Fitting a nanobody to the surface of RelE

How can a binder cover greasy side chains when charged ones crowd around them? That is the problem at this site on the translation repressor RelE from Phyllobacteriaceae, where helices and strands mix nonpolar residues with lysine, arginine and glutamate.

The target sequence, possibly one domain of the protein, is: MSWRVEFTLRAKKDIERLSTKDQRRILEFLSGRVSAHPDPKVLAKRLTATKEEAWRFRVGDYRIIVQFWDSRLVVLVVEIGNRREVYR

The starting nanobody is: QVQLVESGGGLVQPGGSLRLSCAASGSLFGFLIMGWYRQAPGKQRELVAHITSDGSTKYADSVKGRFTISRDNAKNTVYLQMNSLKPEDTAVYYCNERLVVRLVDGSLSTLPIDSWGQGTQVTVSS

Predicted complex (target, then binder):
């Protein structure tokens, strides 16, 4: 059982602004750790301040905000930001 | 970091066959379009074939029916089987990978950065 990773347009714009090194690091994490994991929520932190159920991964200097669509086995990447950008 | 390593080039007579391979070091499962380009002396580099992670292929018209691209995701390796080779196929062949993401509408959207191998020479002459 594997999870498909999909991106919102926002998330695609977020990742394409990053260096090649950081793009690859994030995608390798999503492919190697998240997509193949039977329960990828165990690798993430649930965000409690949102109305929609959202979760966060940390990869290097970045946070990756996702939603899990369990019935479709989709991890939807919603936003990628620098961890040092508080209140964003 | 992914490094592309091509192999399988060489000298072959017209009508012969060669199989190129390109191994990448790293895991980017689901996020790569991989392909082969070639450049003959004095000419621009041109697409030969590419293959997406889900197996969709595209070929240059000049090689359709003669060349087959395939992918082994477990080995992070793409192959180009070249049959019925012609002198016009003489070129340096380059492996290429390009990052791609799948959008929520199901479409594939490329990222602007790609990686190239060093090239392998294919020479078709008698």
């Amino acid at each position: 059982m594997s999870w498909r990773v999909e991106f919102t347009l926002r998330a695609k714009k977020d990742i394409e602004r990053l260096s090649t090194k950081d793009q690859r690091r994030i995608l390798e994490f999503l492919s190697g750790r998240v997509s193949a994991h039977p329960d990828p929520k165990v690798l993430a932190k649930r965000l409690t301040a949102t109305k929609e159920e959202a979760w966060r991964f940390r990869v290097g200097d970045y946070r990756i905000i996702v939603q899990f669509w369990d019935s479709r086995l989709v991890v939807l990447v919603v936003e990628i930001g620098n961890r040092r950008e508080v209140y964003r | 970091q992914v490094q592309l390593v091509e192999s399988g080039g060489g000298l072959v007579q017209p009508g012969g066959s060669l199989r190129l391979s390109c191994a990448a070091s790293g895991s980017l499962f689901g996020f790569l379009i991989m392909g082969w380009y070639r450049q003959a002396p004095g000419k621009q580099r041109e697409l030969v074939a590419h293959i997406t992670s889900d197996g969709s292929t595209k070929y240059a018209d000049s090689v359709k029916g003669r060349f087959t691209i395939s992918r082994d995701n477990a080995k992070n390796t793409v192959y180009l089987q070249m049959n019925s080779l012609k002198p016009e196929d003489t070129a340096v062949y380059y492996c290429n990978e390009r990052l791609v993401v799948r959008l929520v509408d199901g479409s594939l959207s490329t990222l602007p950065i790609d990686s190239w191998g060093q090239g392998t020479q294919v020479t078709v002459s008698s």

Numbering runs sequentially along each chain, not by an antibody scheme. Every structure and outcome here is a computer's prediction, with nothing measured at the bench.

The nanobody initially sets its CDR1 loop against RelE's Val5, Leu27 and Ser31, while CDR3 runs alongside the target strand carrying Phe7 and reaches the helices bearing Lys12 and Arg24. Each mutant is built on the best design so far, the baseline, and compared with it. Substitutions are always in the nanobody.

1. Problem: What do Phe29→Thr and Gly30→Ile do in CDR1? Solution: The modelled interaction gets stronger, and both enter the baseline. Thr29 keeps the backbone hydrogen bond to RelE's Ser31. Where glycine made no lasting contact, Ile30 rests against target Val5 and Ser31 and adds a backbone bond to Ser31. The nanobody's Phe31 also reaches target Phe7. Added nonpolar burial is a plausible cause, though neither substitution is tested alone.

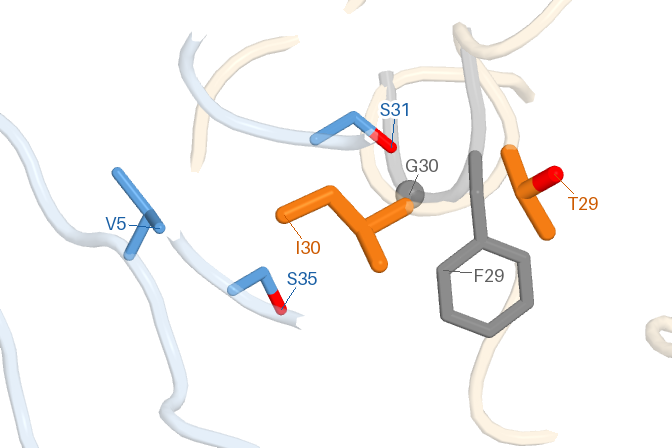
Gly30→Ile and Phe29→Thr near RelE's Val5, Ser31 and Ser35, with old side chains gray, new ones orange and target residues blue. The close-ups each come from a single predicted structure, whose polar contacts are dashed; the text follows the consensus of the predictions, so the two can differ.

2. Problem: How does CDR3 take Glu97→Val with Leu103→Asp? Solution: The mutant scores far below the baseline and cannot be placed reliably. Leu103 covered RelE's Phe7 and Lys12, while Glu97 only grazed its Arg24. Putting a carboxylate against an aromatic ring is probably costly, but losing the acid near Arg24 may also matter.

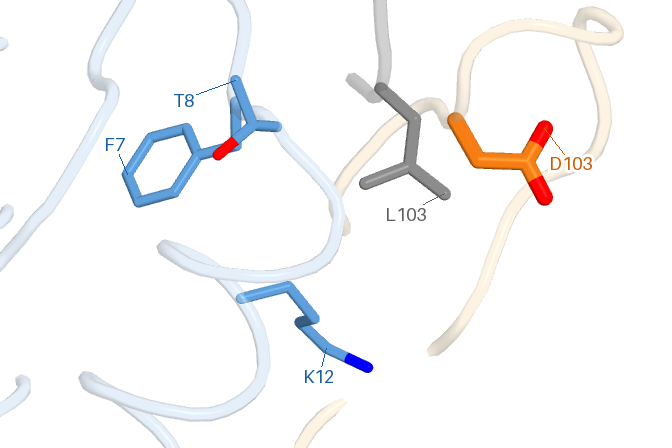
Leu103→Asp laid onto the earlier pose, near RelE's Phe7, Thr8 and Lys12.

3. Problem: What follows from Val101→Tyr and Ile113→Ser in CDR3? Solution: The mutant scores level with the baseline, which stays. Tyr101 preserves valine's contacts with target Phe7 and Lys12 and adds a hydrogen bond to Glu16. Ser113 trades isoleucine's contacts with target Thr20 and Gln23 for a backbone bond to Arg24. Gains and losses may cancel.

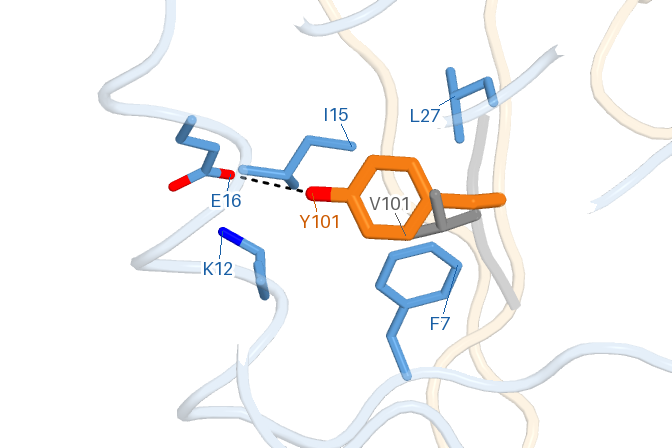
Val101→Tyr among RelE's Phe7, Lys12, Ile15, Glu16 and Leu27.

4. Problem: What about Ile30→Arg in CDR1 with Leu108→Ile in CDR3? Solution: The modelled interaction gets weaker. Arg30 hydrogen-bonds to RelE's Ser35 but abandons Val5 and Ser31, and the nanobody's Phe31 loses target Phe7. Position 108 stays clear of the target, suggesting that one polar bond poorly repays isoleucine's fit.

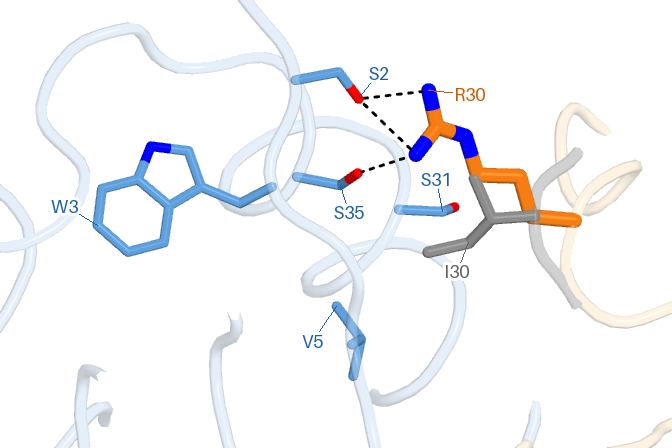
Ile30→Arg near RelE's Val5, Ser31 and Ser35.

5. Problem: How do Leu111→Asp and Ile113→Gln fare in CDR3? Solution: This mutant scores far below the baseline, with no trustworthy binding arrangement. Leu111 lay against RelE's Lys12, and Ile113 against its Thr20 and Gln23. Serine was tolerated at 113 in mutant 3, so suspicion leans toward the aspartate: lysine's hydrocarbon stem may want a nonpolar neighbor.

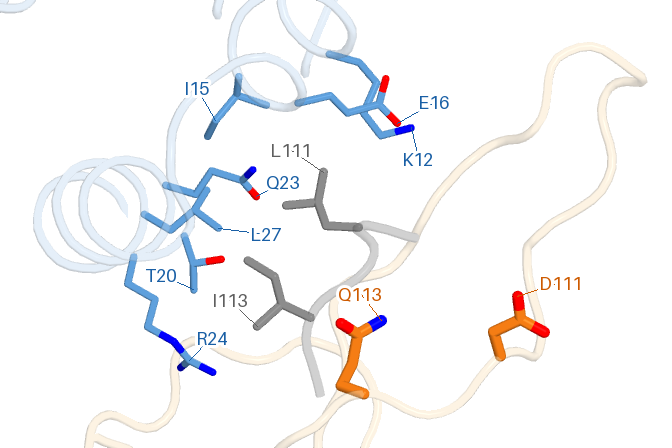
Leu111→Asp and Ile113→Gln laid onto the earlier pose, near RelE's Lys12, Glu16, Thr20 and Gln23.

6. Problem: What happens with Leu103→Tyr and Ser115→Ala in CDR3? Solution: The predicted interaction weakens. Tyr103 extends leucine's reach from target Phe7 and Lys12 to Thr8 and Leu9, but the nanobody's Val104 and Thr110 lose backbone hydrogen bonds to Phe7 and Lys12, respectively. Ala115 gives up a faint contact with target Arg24. The ring may be nudging the loop out of alignment.

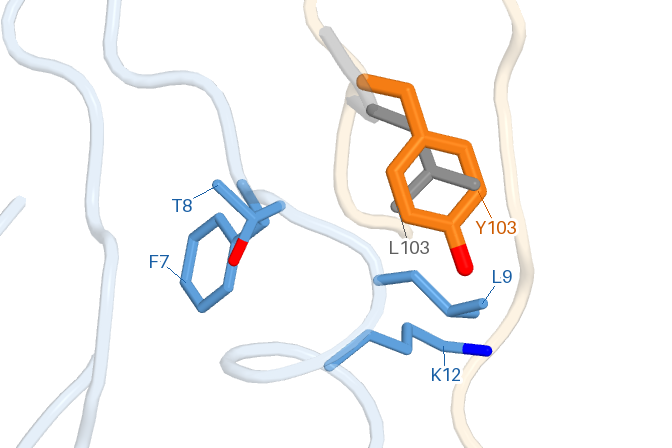
Leu103→Tyr beside RelE's Phe7, Thr8, Leu9 and Lys12.

7. Problem: Where does Phe31→Leu in CDR1 with Leu103→Phe in CDR3 lead? Solution: It scores far below the baseline. Phe31 touched RelE's Val5, Phe7, Leu27, Leu30 and Ser31, whereas Leu31 holds none of them and the binder shifts. Phe103 spreads onto target Thr8 and Leu9, as tyrosine did. Losing the ring from that nonpolar patch is the likelier main cost.

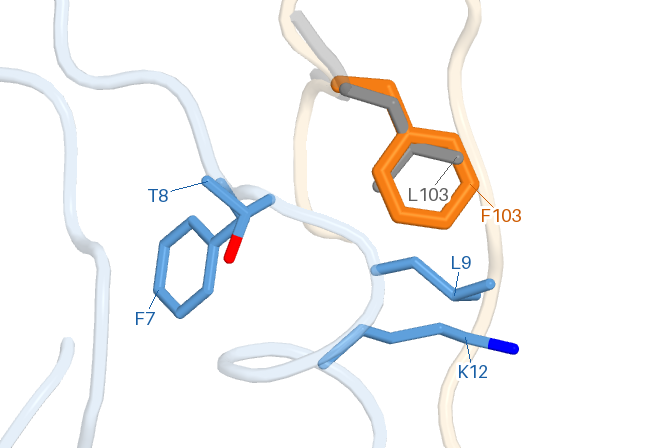
Leu103→Phe beside RelE's Phe7, Thr8, Leu9 and Lys12.

8. Problem: What is the effect of Arg102→Val with Ser115→Gln in CDR3? Solution: The modelled interaction gets weaker. Val102 removes a positive charge near RelE's Arg4 while keeping the Glu6 contact and the backbone bond to Phe7. Gln115, like serine, only brushes target Arg24. These contacts do not explain the decline.

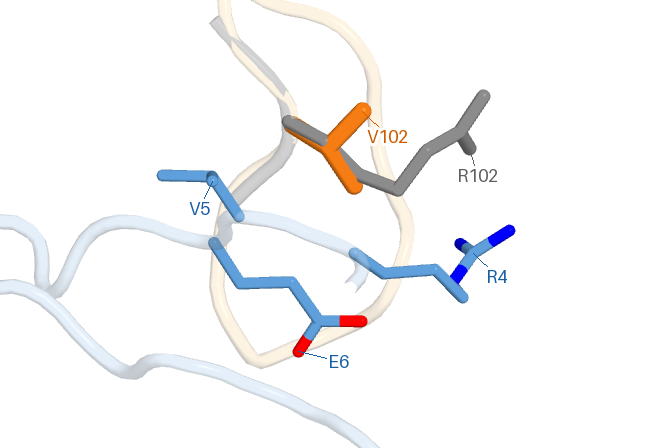
Arg102→Val near RelE's Arg4, Val5 and Glu6.

9. Problem: How does the CDR3 pair Leu99→Tyr and Asp114→Ser compare? Solution: It scores below the baseline. Tyr99 keeps the contact with target Leu27 and adds packing and a hydrogen bond at Arg24. However, Ser114 loses aspartate's slight contact with that arginine, and the nanobody's Leu28 leaves target Leu27 and Glu28. Removing a negative charge near Arg24 may outweigh the new bond.

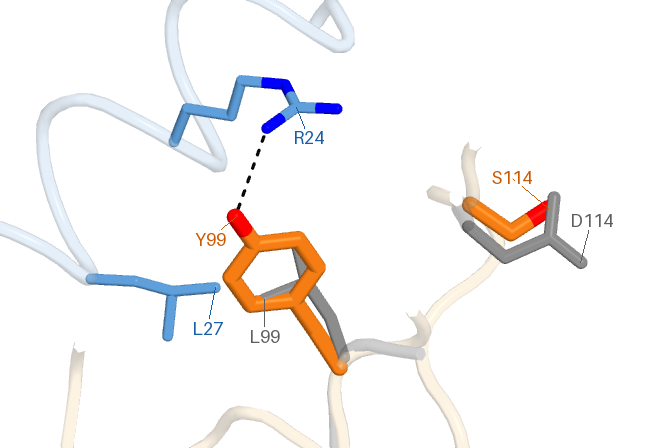
Leu99→Tyr and Asp114→Ser with RelE's Arg24 and Leu27.

10. Problem: What comes of Ser27→Ala in CDR1 and Leu111→Pro in CDR3? Solution: The modelled interaction gets much weaker. Ala27 loses the backbone hydrogen bond to RelE's Ser31. Pro111 drops leucine's contact with target Lys12, as does the nanobody's Val101. Both loops are disturbed, but the result fits a need for nonpolar cover on that lysine.

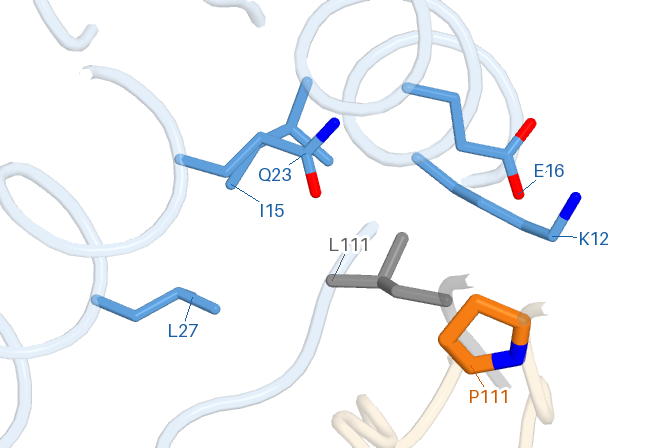
Leu111→Pro near RelE's Lys12, Ile15 and Glu16.

11. Problem: What do Thr29→Tyr in CDR1 and Arg102→Tyr in CDR3 bring? Solution: The mutant scores below the baseline. Tyr29 merely skims RelE's Ser31, where threonine made a backbone hydrogen bond. Tyr102 keeps its backbone bond to target Phe7 but loses Glu6. Neither ring finds a new partner, which may leave these losses uncompensated.

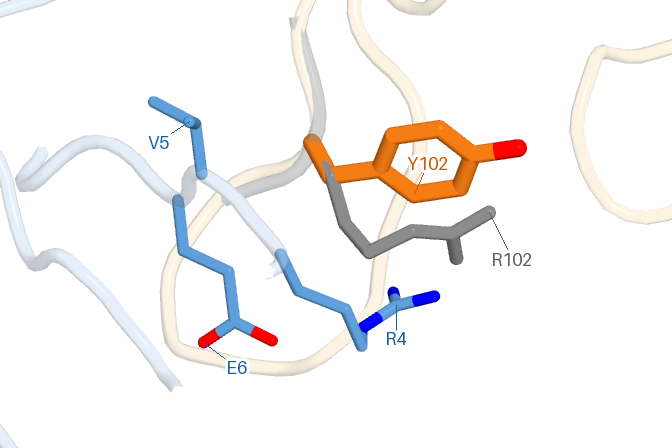
Arg102→Tyr near RelE's Arg4, Val5 and Glu6.

12. Problem: And Leu99→Phe with Arg102→Asn in CDR3? Solution: The predicted interaction is about unchanged, so the baseline stays. Phe99 adds target Arg24 to the existing Leu27 contact. Asn102 loses target Glu6 and the like-charge encounter with Arg4, but retains the backbone bond to Phe7. Arginine therefore seems dispensable here, at least alongside Phe99.

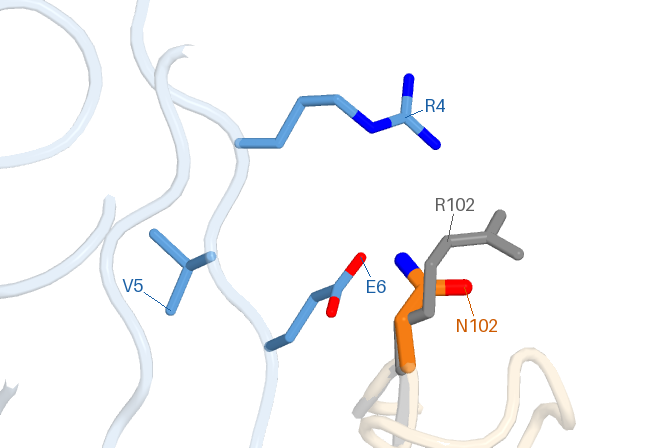
Arg102→Asn near RelE's Arg4, Val5 and Glu6.

13. Problem: How do Leu28→Ile in CDR1 and Ser109→Val in CDR3 play out? Solution: They weaken the modelled interaction. Ile28 touches RelE's Leu27 and Glu28 just as leucine did. Val109 still meets target Lys12 but has no hydroxyl to bond with it, and nanobody residues 101, 110 and 111 all lose that lysine. Serine may hold it in place for its neighbors.

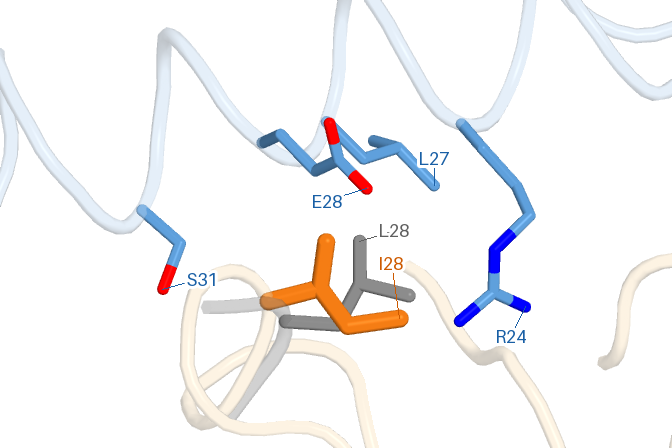
Leu28→Ile near RelE's Arg24, Leu27, Glu28 and Ser31.

14. Problem: What results from Ile33→Arg in CDR1 with Pro112→Asp in CDR3? Solution: The mutant scores above the baseline and replaces it. Neither position holds a target contact before or after, and the nanobody's Thr110 even loses its backbone bond to RelE's Lys12. The contacts offer no explanation, though a change in loop shape is conceivable.

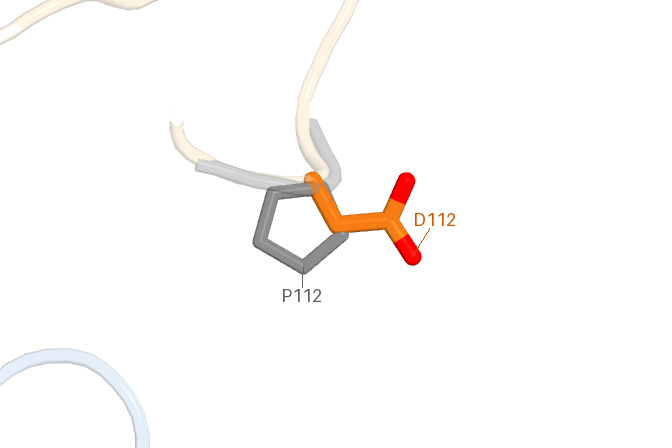
Pro112→Asp, with no target residue close enough to draw.

15. Problem: What happens under Phe31→Asp in CDR1 and Ser109→Leu in CDR3? Solution: The mutant falls far below the baseline, and its placement becomes uncertain. A charge replaces the ring that sat among RelE's Val5, Phe7, Leu27 and Leu30, while leucine cannot reproduce serine's hydrogen bond to target Lys12. Either loss could be damaging.

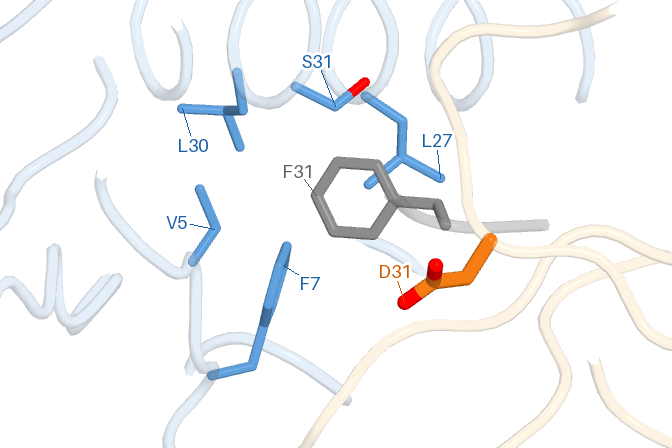
Phe31→Asp with RelE's Val5, Phe7, Leu27, Leu30 and Ser31.

16. Problem: How do Ile30→Gly in CDR1 and Leu103→Gly in CDR3 perform? Solution: The modelled interaction gets weaker. Position 30 goes from contacting RelE's Val5, Ser31 and Ser35 to grazing Ser31, and position 103 retains only a light touch on target Phe7 and Lys12. Glycine presumably buries less surface and loosens both loops.

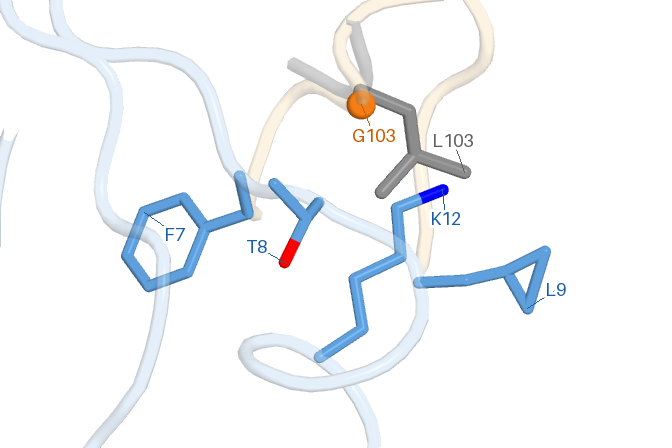
Leu103→Gly beside RelE's Phe7, Thr8, Leu9 and Lys12.

17. Problem: What does CDR1 make of Thr29→Phe with Ile30→Arg? Solution: The pair scores far below the baseline. Phe29 loses the backbone bond to RelE's Ser31. Arg30 again swaps target Val5 and Ser31 for a hydrogen bond to Ser35, and the nanobody's Phe31 again loses target Phe7. The repeat suggests that Ile30 helps seat its aromatic neighbor.

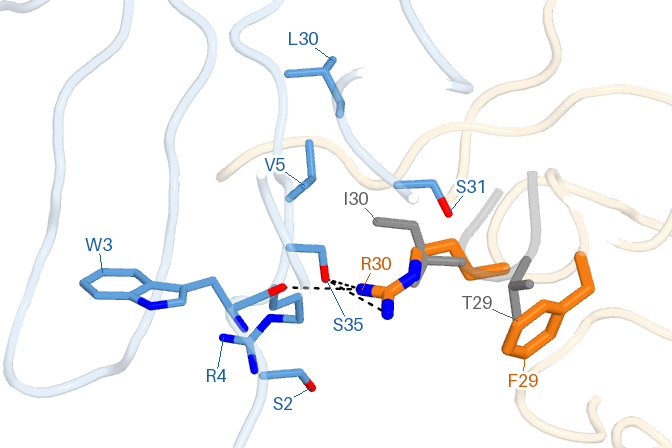
Ile30→Arg and Thr29→Phe near RelE's Val5, Leu30, Ser31 and Ser35.

18. Problem: What about Leu32→Ser in CDR1 with Thr110→Pro in CDR3? Solution: The modelled interaction gets stronger, and this mutant becomes the baseline. Position 32 stays off the target, and Pro110, like threonine, only skims RelE's Lys12 and Glu16. The nanobody's Thr29 trades its backbone bond for packing against target Glu28 and Ser31, while Leu28 withdraws. Proline may stiffen CDR3, but the contacts leave the gain unexplained.

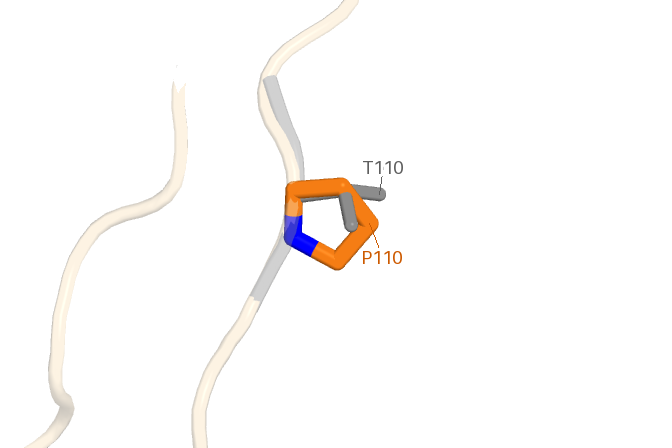
Thr110→Pro, with no target residue near enough to show.

19. Problem: How do Thr29→Phe in CDR1 and Val104→Lys in CDR3 compare? Solution: They score below the baseline. Phe29 loses RelE's Glu28 and only brushes Ser31. Lys104 keeps the backbone bond to target Phe7 and the Leu76 contact but loses Trp69, a surface likely better suited to valine. The salt bridge from the nanobody's Glu97 to target Arg24 also disappears.

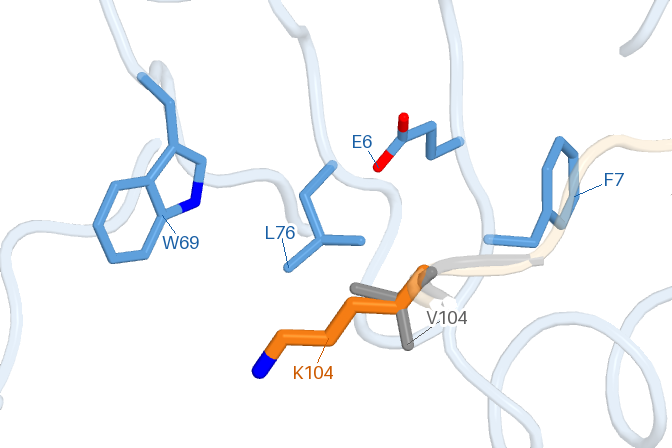
Val104→Lys near RelE's Glu6, Phe7, Trp69 and Leu76.

The best design overall is mutant 18, which scores far above the start and has a confidently predicted interface. It carries Phe29→Thr, Gly30→Ile, Leu32→Ser, Ile33→Arg, Thr110→Pro and Pro112→Asp.

Its sequence is: QVQLVESGGGLVQPGGSLRLSCAASGSLTIFSRMGWYRQAPGKQRELVAHITSDGSTKYADSVKGRFTISRDNAKNTVYLQMNSLKPEDTAVYYCNERLVVRLVDGSLSPLDIDSWGQGTQVTVSS

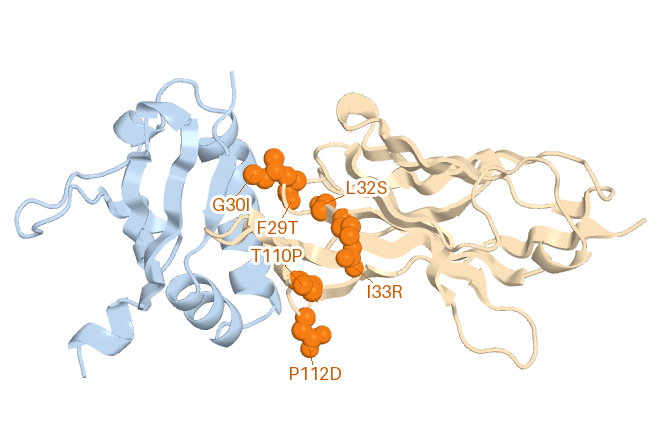
The final complex, with RelE pale blue, the nanobody pale orange and side chains that differ from the start as orange spheres.

So what does RelE want? Substitutions came in pairs, so preferences at single positions are inferences. In CDR1, the predictions favor Phe31 on the nonpolar patch formed by RelE's Val5, Phe7, Leu27 and Leu30, with Ile30 beside it and compact Thr29 near target Ser31.

In CDR3, they favor backbone hydrogen bonds from positions 102 and 104 to target Phe7, a medium aliphatic side chain such as leucine at 103, and Val104 against target Trp69 and Leu76. RelE's Lys12 appears to want both nonpolar cover, from Val101, Leu103 and Leu111, and a hydroxyl from Ser109. Its Arg24 has polar partners in the nanobody's Glu97 and Ser115. Positions 99, 101, 102 and 113 allow some variation, and the changes at 32, 33, 110 and 112 are favored in their pairs despite little direct contact.

The predictions argue against charges at nanobody positions 30, 31, 103, 104 and 111, rings at 29 and 103, glycine at 30 and 103, leucine at 31, proline at 111, and losing the hydroxyl at 109.